Side-chain swaps in a minibinder against Glr1229

The binder covers a helix of Glr1229, a protein from the Cyanobacteriota/Melainabacteria group, and the long loop that follows it. This surface mixes basic and nonpolar side chains with exposed backbone. All structures and binding outcomes described here come from computational prediction, not measurement.

Target sequence: MTQPRRSFCPISCTLDLIGDRWTLLVIRDMMFLGKQRFEEFLESPEGISTNILANRLRLLDDLGLAEKQPYSNHSRRMNYQLTDKGKSLRPVLKAIIAWGLRHIAETQVPQSNLPDADDSAYHFKR

Starting binder, 66 residues: PPNLSLPQLNELIRETRAAMIDLLEADANDAGASGEAIARFDREFRALNPRLGRLYEQRARVRARQ

Computed backbone of the complex, before any changes:
Amino acid sequence: MTQPRRSFCPISCTLDLIGDRWTLLVIRDMMFLGKQRFEEFLESPEGISTNILANRLRLLDDLGLAEKQPYSNHSRRMNYQLTDKGKSLRPVLKAIIAWGLRHIAETQVPQSNLPDADDSAYHFKR
Amino acid sequence: PPNLSLPQLNELIRETRAAMIDLLEADANDAGASGEAIARFDREFRALNPRLGRLYEQRARVRARQ
């Protein structure tokens, strides 16, 4: 038997998929900070552990929100990128950021060591 | 920037947060999911967000002197 949904409410169903303390932060890192590699996600200021991160990346892949790809032809490293389904969460994350900026004092989205603006485009144009 | 007073820093922080909120809530950013609209958002966001962080740091330094 699979996990039953708690109700037909789309808010409730969405929370069941991405409503833990970490999943939206990993999506934030891919979407707005341009992170693709496991070690880059570990740099996040919230202090995600390796075990939790591995679990969340697997969850994102299972849900079809992110996918892993080889970093290069000669590397066992994997890049993680949002799928089209994952990218469609952009308005949701923007609304959360706006609400947090409006109602919670002294918040900001983390800064990133992104290369330049040209590199950030490949995270969203796909 | 120059030596700003605490009230001046609070005003700049408020203005920068408001600009970020306007950017995040603008409907034009989502029109047709165009790559140009997304890139424009990314450029503006990457300018405003670090500025907010620097203003918070500058305010913390001013508060430490008082």
């Amino acid at each position: 038997m699979t996990q039953p949904r708690r109700s037909f409410c789309p808010i409730s169903c969405t929370l069941d998929l991405i409503g833990d303390r970490w999943t939206l932060l990993v999506i934030r890192d891919m979407m707005f900070l341009g992170k693709q590699r496991f070690e880059e996600f570990l740099e996040s200021p919230e202090g995600i552990s390796t075990n939790i991160l591995a679990n969340r990346l697997r969850l994102l892949d299972d849900l079809g929100l992110a996918e892993k790809q080889p970093y290069s032809n000669h590397s066992r490293r994997m890049n993680y990128q949002l799928t089209d389904k994952g990218k469609s969460l952009r308005p949701v994350l923007k609304a959360i950021i706006a609400w947090g900026l409006r109602h919670i004092a002294e918040t900001q989205v983390p800064q990133s060591n992104l290369p330049d603006a040209d590199d950030s485009a490949y995270h969203f144009k796909r | 920037p120059p030596n700003l007073s605490l009230p001046q820093l609070n005003e700049l922080i408020r203005e920068t947060r408001a600009a970020m909120i306007d950017l995040l809530e603008a409907d034009a950013n989502d029109a047709g999911a165009s790559g140009e609209a997304i890139a424009r958002f990314d450029r503006e966001f990457r300018a405003l967000n670090p500025r907010l962080g620097r203003l918070y740091e500058q305010r913390a330094r001013v508060r430490a002197r008082q």

The binder's first helix lies against target residues K94 to R102, while its second runs from target R90 along the loop containing E106, V109 and L114. Each variant is made from the current lead, initially the starting design, and compared with it. Swaps always name binder residues.

R17S/E25Y lowers predicted affinity. In the lead's first helix, R17 hydrogen-bonds to the backbone of target L101, and E25 forms a salt bridge with target R102. Serine probably lacks the reach and tyrosine lacks the charge, but the variant cannot be placed reliably, so its contacts are unknown.

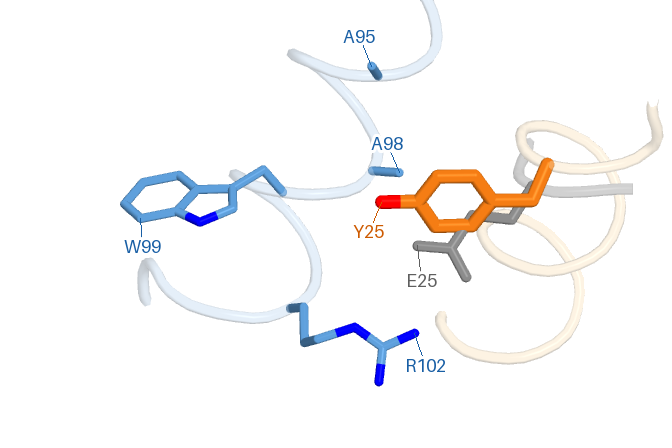
E25Y near target A98 and R102, with the old side chain gray, the new one orange and target residues blue. In every panel, a dashed line is a polar contact in that particular model; the text follows the consensus of the predictions, so the two can differ.

D42N/R46K, in the second helix, leaves predicted affinity about the same and is not kept. N42 replaces a salt bridge to target R90 with a hydrogen bond, while K46 gives up packing against target L114 and only grazes D116 and D118. These conservative swaps appear tolerable together.

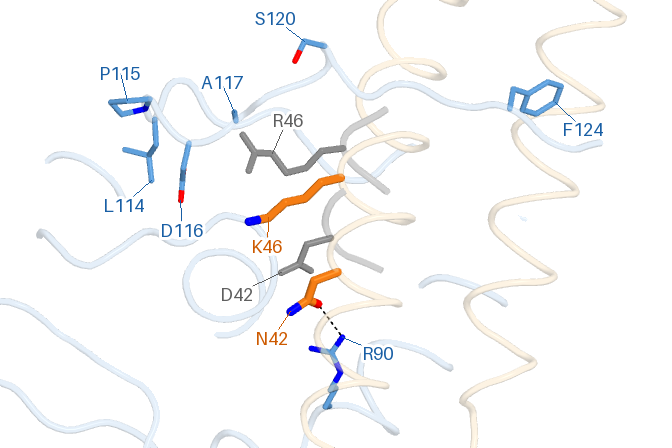
D42N/R46K with target R90, L114 and D116.

E25R/D30Y is expected to be a weaker binder. It removes the salt bridges from E25 to target R102 and from the binder's loop residue D30 to target K94. No dependable pose emerges, although trading acids for an arginine and a tyrosine plausibly suits this basic patch poorly.

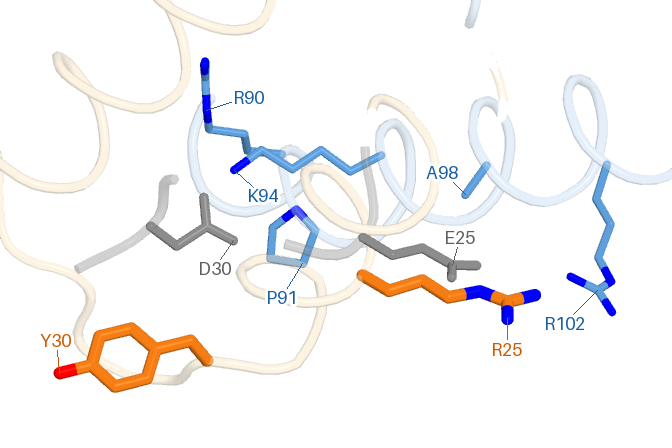
E25R/D30Y with target K94 and R102.

L24D/G53Q underperforms in silico. L24 in the first helix nestles against target K94, I97 and A98, whereas G53 in the second only skims Q108 and Q111. The variant's placement is uncertain, but burying a carboxylate where leucine sat would probably be costly.

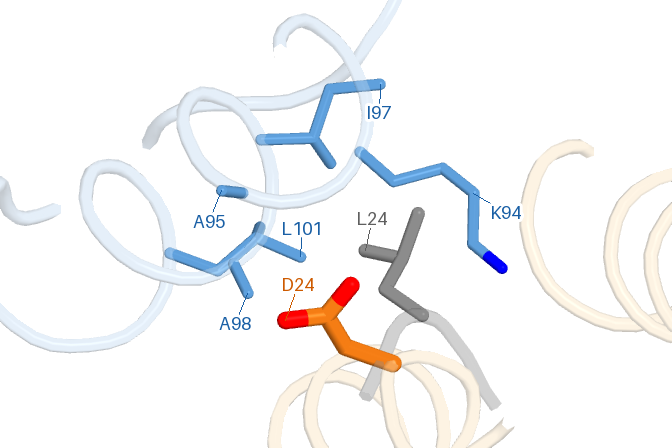
L24D with target K94, I97 and A98.

Predicted affinity is lower for M20I/N49Y. In the lead, M20 rests on target L101, and N49, in the second helix, lies against target V109 and hydrogen-bonds to its backbone. A branched isoleucine or a bulky tyrosine could disturb either fit, but the new contacts are unresolved.

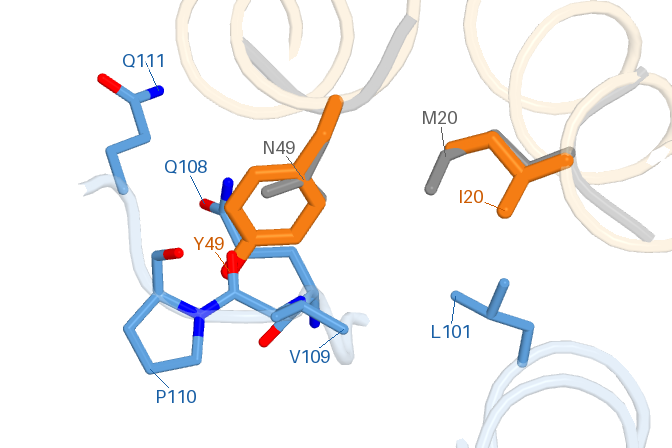
M20I/N49Y laid onto the lead's pose, with target L101 and V109.

L24Q/R63Q gives a weaker predicted binder, with no trustworthy pose. A polar amide replaces the leucine beside target I97 and A98, and the charge that pairs R63 with target E106 is removed. The result fits a nonpolar preference at position 24, though neither variant there isolates it.

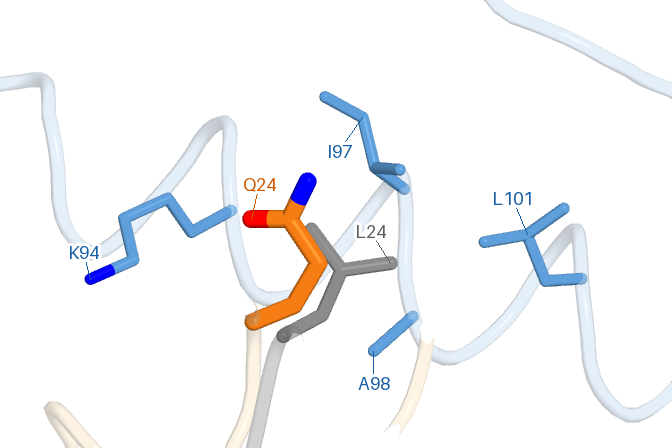
L24Q with target K94, I97, A98 and L101.

With F41Y/R59D, predicted affinity falls. In the lead's second helix, F41 sits among target F32, R90 and K94, and R59 pairs with target E106. Aspartate could repel E106, and the added hydroxyl might fit poorly, but the modelled complex is too uncertain to tell.

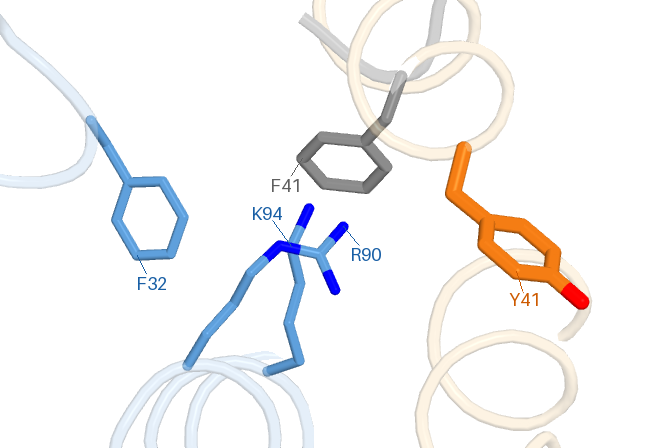
F41Y with target F32, R90 and K94.

G35W/N49Y is expected to be a much weaker binder. G35, early in the second helix, has no persistent target contact, whereas N49 bonds to the backbone of target V109. Suspicion therefore falls on the tyrosine, although no reliable pose is available to explain the size of the drop.

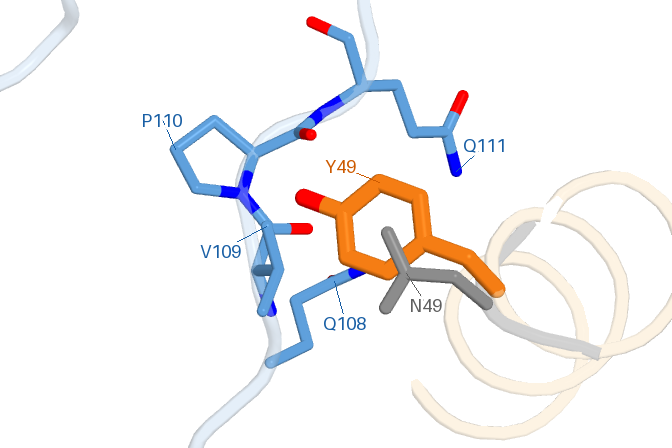
N49Y laid onto the lead's pose, with target Q108 to Q111.

G35W/F41Q performs about as well as the lead in silico and is not retained. The binder shifts, and neither new side chain holds a target contact. The ring's packing against target F32, R90 and K94 thus seems dispensable here, and tolerance of W35 further implicates N49Y in the preceding variant.

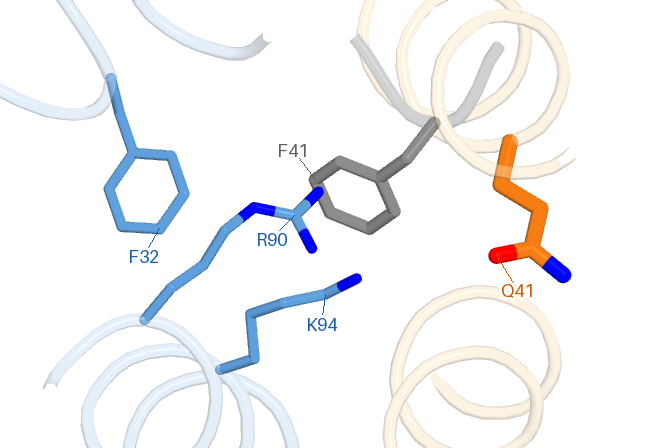
F41Q with target F32, R90 and K94.

L4Y/I21V has higher predicted affinity and becomes the current lead. Loop position 4 makes no lasting contact before or after, and V21 keeps isoleucine's contacts with target L101 and R102. Nearby, binder R17 gains packing against L101 and hydrogen bonds to the backbone of target I104 and T107, while binder R63 loses its salt bridge to E106. The smaller valine may let the helix settle closer, though the swaps are not tested separately.

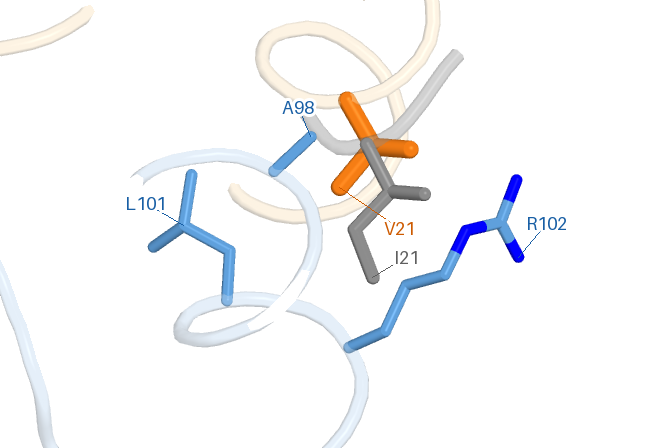
I21V with target A98, L101 and R102.

I38D/L52N, in the second helix, outperforms the lead in silico, and both swaps are carried forward. Where I38 only brushes target R90, D38 lies against it and forms a salt bridge. N52 loosens leucine's contact with target Q108. Elsewhere, the backbone of binder N49 gains a hydrogen bond to target Q111, F41 leaves target R90, and Y56 loses its bond to target T107. Charge pairing with R90 is a plausible source of the gain.

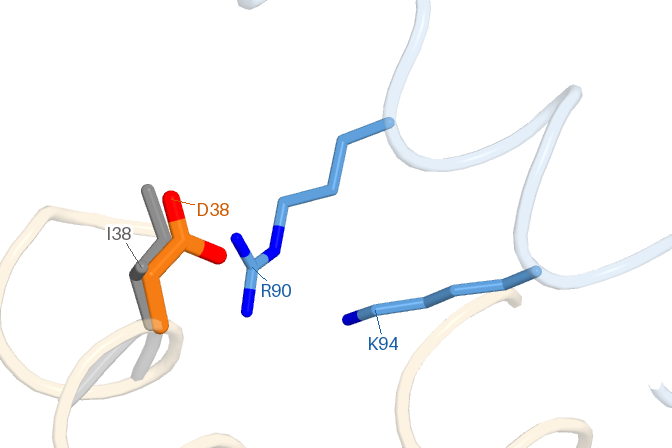
I38D with target R90 and K94.

Predicted affinity is far lower for D38A/N49L. A38 loses target R90, and L49 still touches target V109 but loses the hydrogen bonds to V109, P110 and Q111. The binder shifts, and its R46 releases target L114 and P115. Nonpolar contact apparently cannot replace these polar anchors.

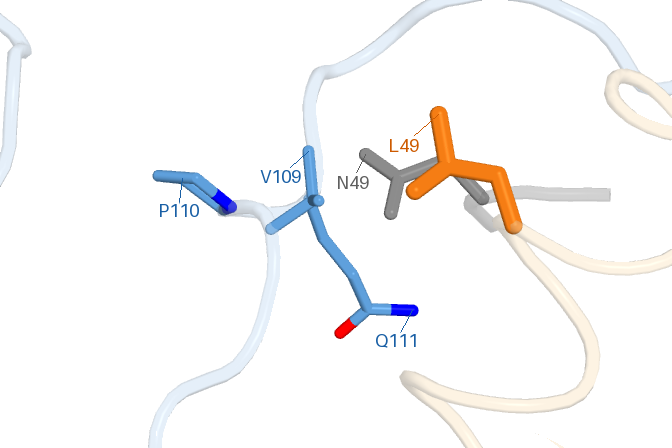
N49L with target V109, P110 and Q111.

D27T/P50A is expected to be a stronger binder and becomes the current lead. In the first helix, T27 exchanges a salt bridge to target K94 for side-chain and backbone hydrogen bonds. A50 drops proline's contact with target D116 and lightly meets Q111, while binder R46 gains target S112. Removing a proline may relax the second helix, but either swap could contribute.

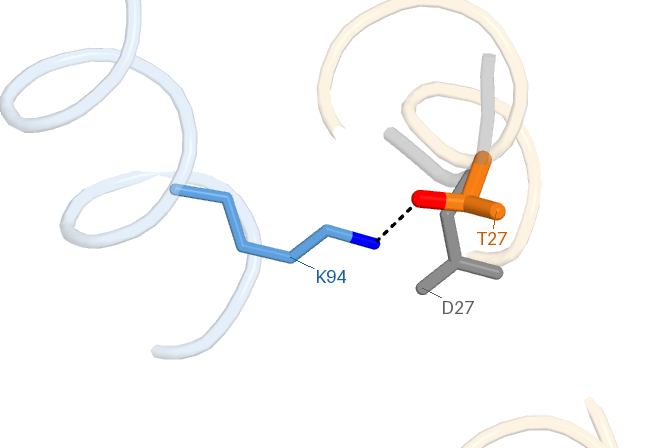
D27T with target K94.

R17G/D38G underperforms in silico. G17 loses all of arginine's contacts with target L101, I104 and T107, and G38 cannot form the salt bridge to target R90. Binder A33 and F41 move against R90, apparently without compensating. Glycine may also destabilize both helices.

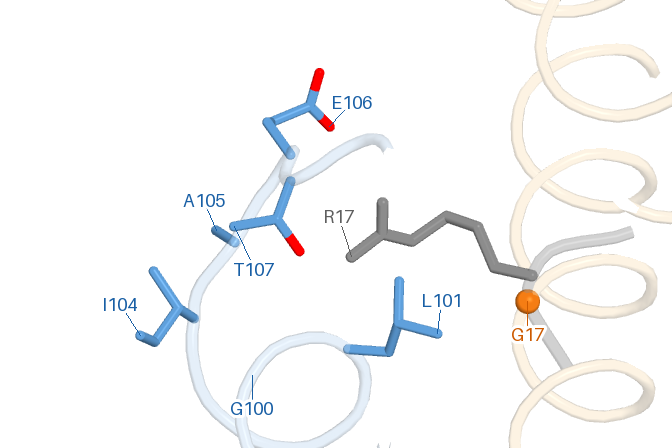
R17G with target L101, I104 and T107.

For A47R/G53L, predicted affinity is essentially unchanged, and the lead stands. Position 47 moves its contact from target A117 to D118, and L53 rests more fully on target Q108 and Q111. Binder R54 gains a salt bridge to target D116 and Y56 meets target E106, but L48 leaves target Y122 and N49 loses its bond to Q111. Gains and losses may cancel.

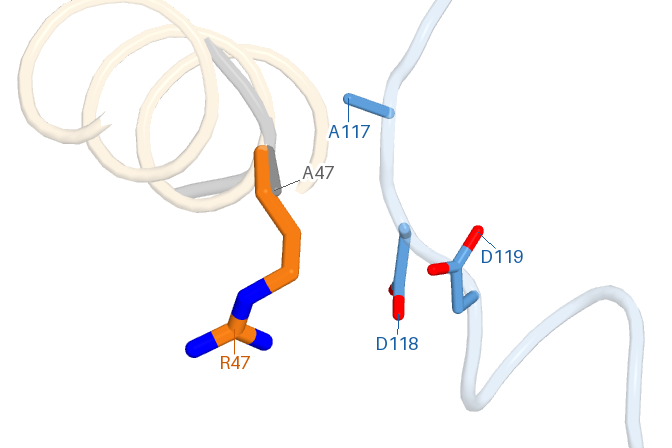
A47R with target A117, D118 and D119.

R46Y/N49V sharply lowers predicted affinity. Y46 lies against target F32 instead of S112, L114 and P115, while V49 touches target V109 and Q111 without hydrogen bonding. The binder shifts and loses contacts with target Y122 and D119, suggesting that bonds to the loop backbone help keep the second helix in register.

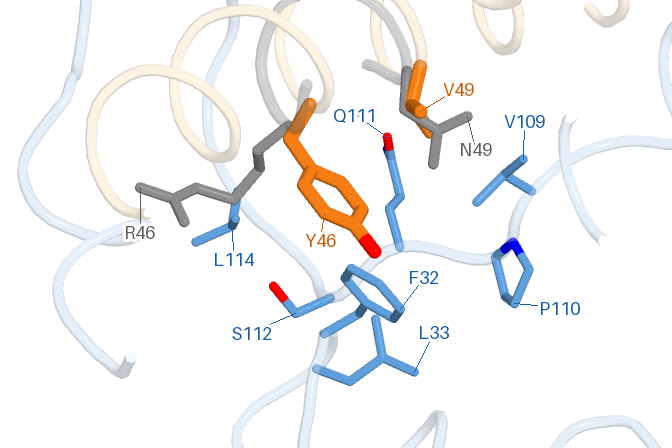
R46Y/N49V with target F32, V109, Q111 and L114.

R46K/Y56R is expected to bind more weakly. R56 keeps tyrosine's packing against target Q108, hydrogen-bonds to Q108 and the E106 backbone, and forms a salt bridge with E106. However, K46 loses target L114 and P115 and scarcely reaches S112, and binder L48 leaves target Y122. Since lysine is tolerated in D42N/R46K, either R46 matters more in this lead or R56 carries a cost its contacts do not show.

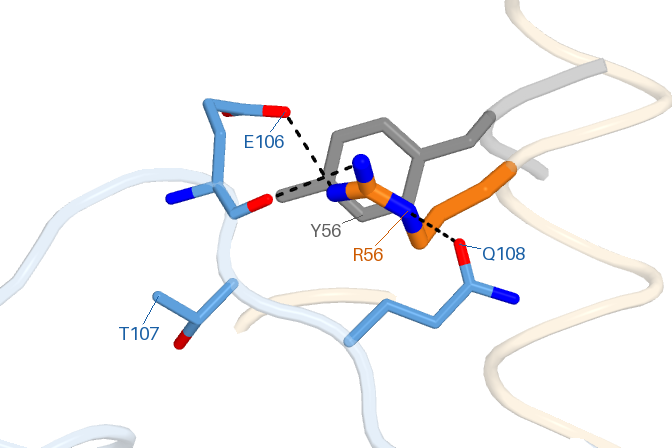
Y56R with target E106, T107 and Q108.

L23S/N49E underperforms by a wide margin in silico. Position 23, in the first helix, has no regular target contact either way. E49 retains packing against target V109 and the bond to Q111, but not the bonds to the V109 and P110 backbone, and binder R46 loses target S112 and P115. A likely reason is that a carboxylate, unlike an amide, cannot donate hydrogen bonds.

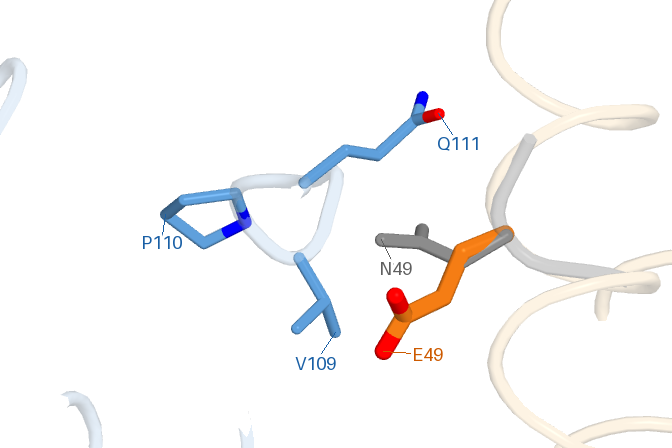
N49E with target V109, P110 and Q111.

The best design overall carries L4Y/I21V/D27T/I38D/P50A/L52N. Its predicted affinity is far higher than that of the start, and its interface is modelled with confidence.

Final sequence: PPNYSLPQLNELIRETRAAMVDLLEATANDAGASGEADARFDREFRALNARNGRLYEQRARVRARQ

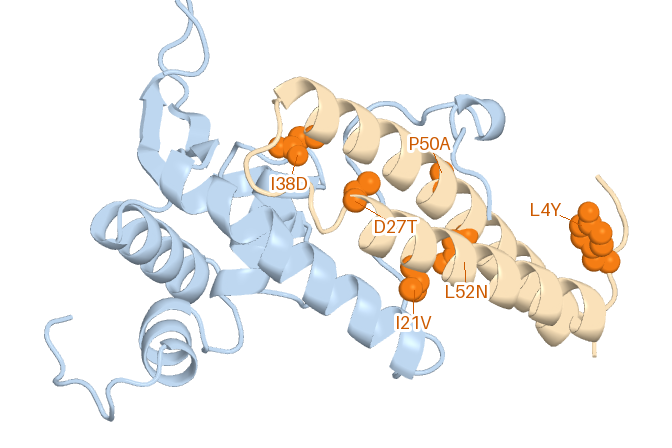
The final complex, with the target pale blue, the binder pale orange and side chains that differ from the start as orange spheres.

The predictions favor a binder that hydrogen-bonds to the target's exposed backbone. Asparagine at binder position 49, facing target V109 to Q111, has the best support, as every variant with tyrosine, leucine, valine or glutamate there underperforms. Arginines at 17 and 46 appear to hold the backbone on either side.

Along the target helix, the predictions favor nonpolar M20, V21 and L24 against target I97, A98 and L101, bordered by polar partners for the basic residues: E25 for target R102, T27 for K94, and D38 and D42 for R90. Binder Y56 and R59 complete the interface at target Q108 and E106, while positions 35, 47 and 53 can accept larger side chains without evident benefit.

Because the swaps come in pairs, these preferences are inferences. The predictions argue against replacing N49, shortening R17, making position 24 polar or removing the acids at 25 and 38, and they favor the design without a proline at 50.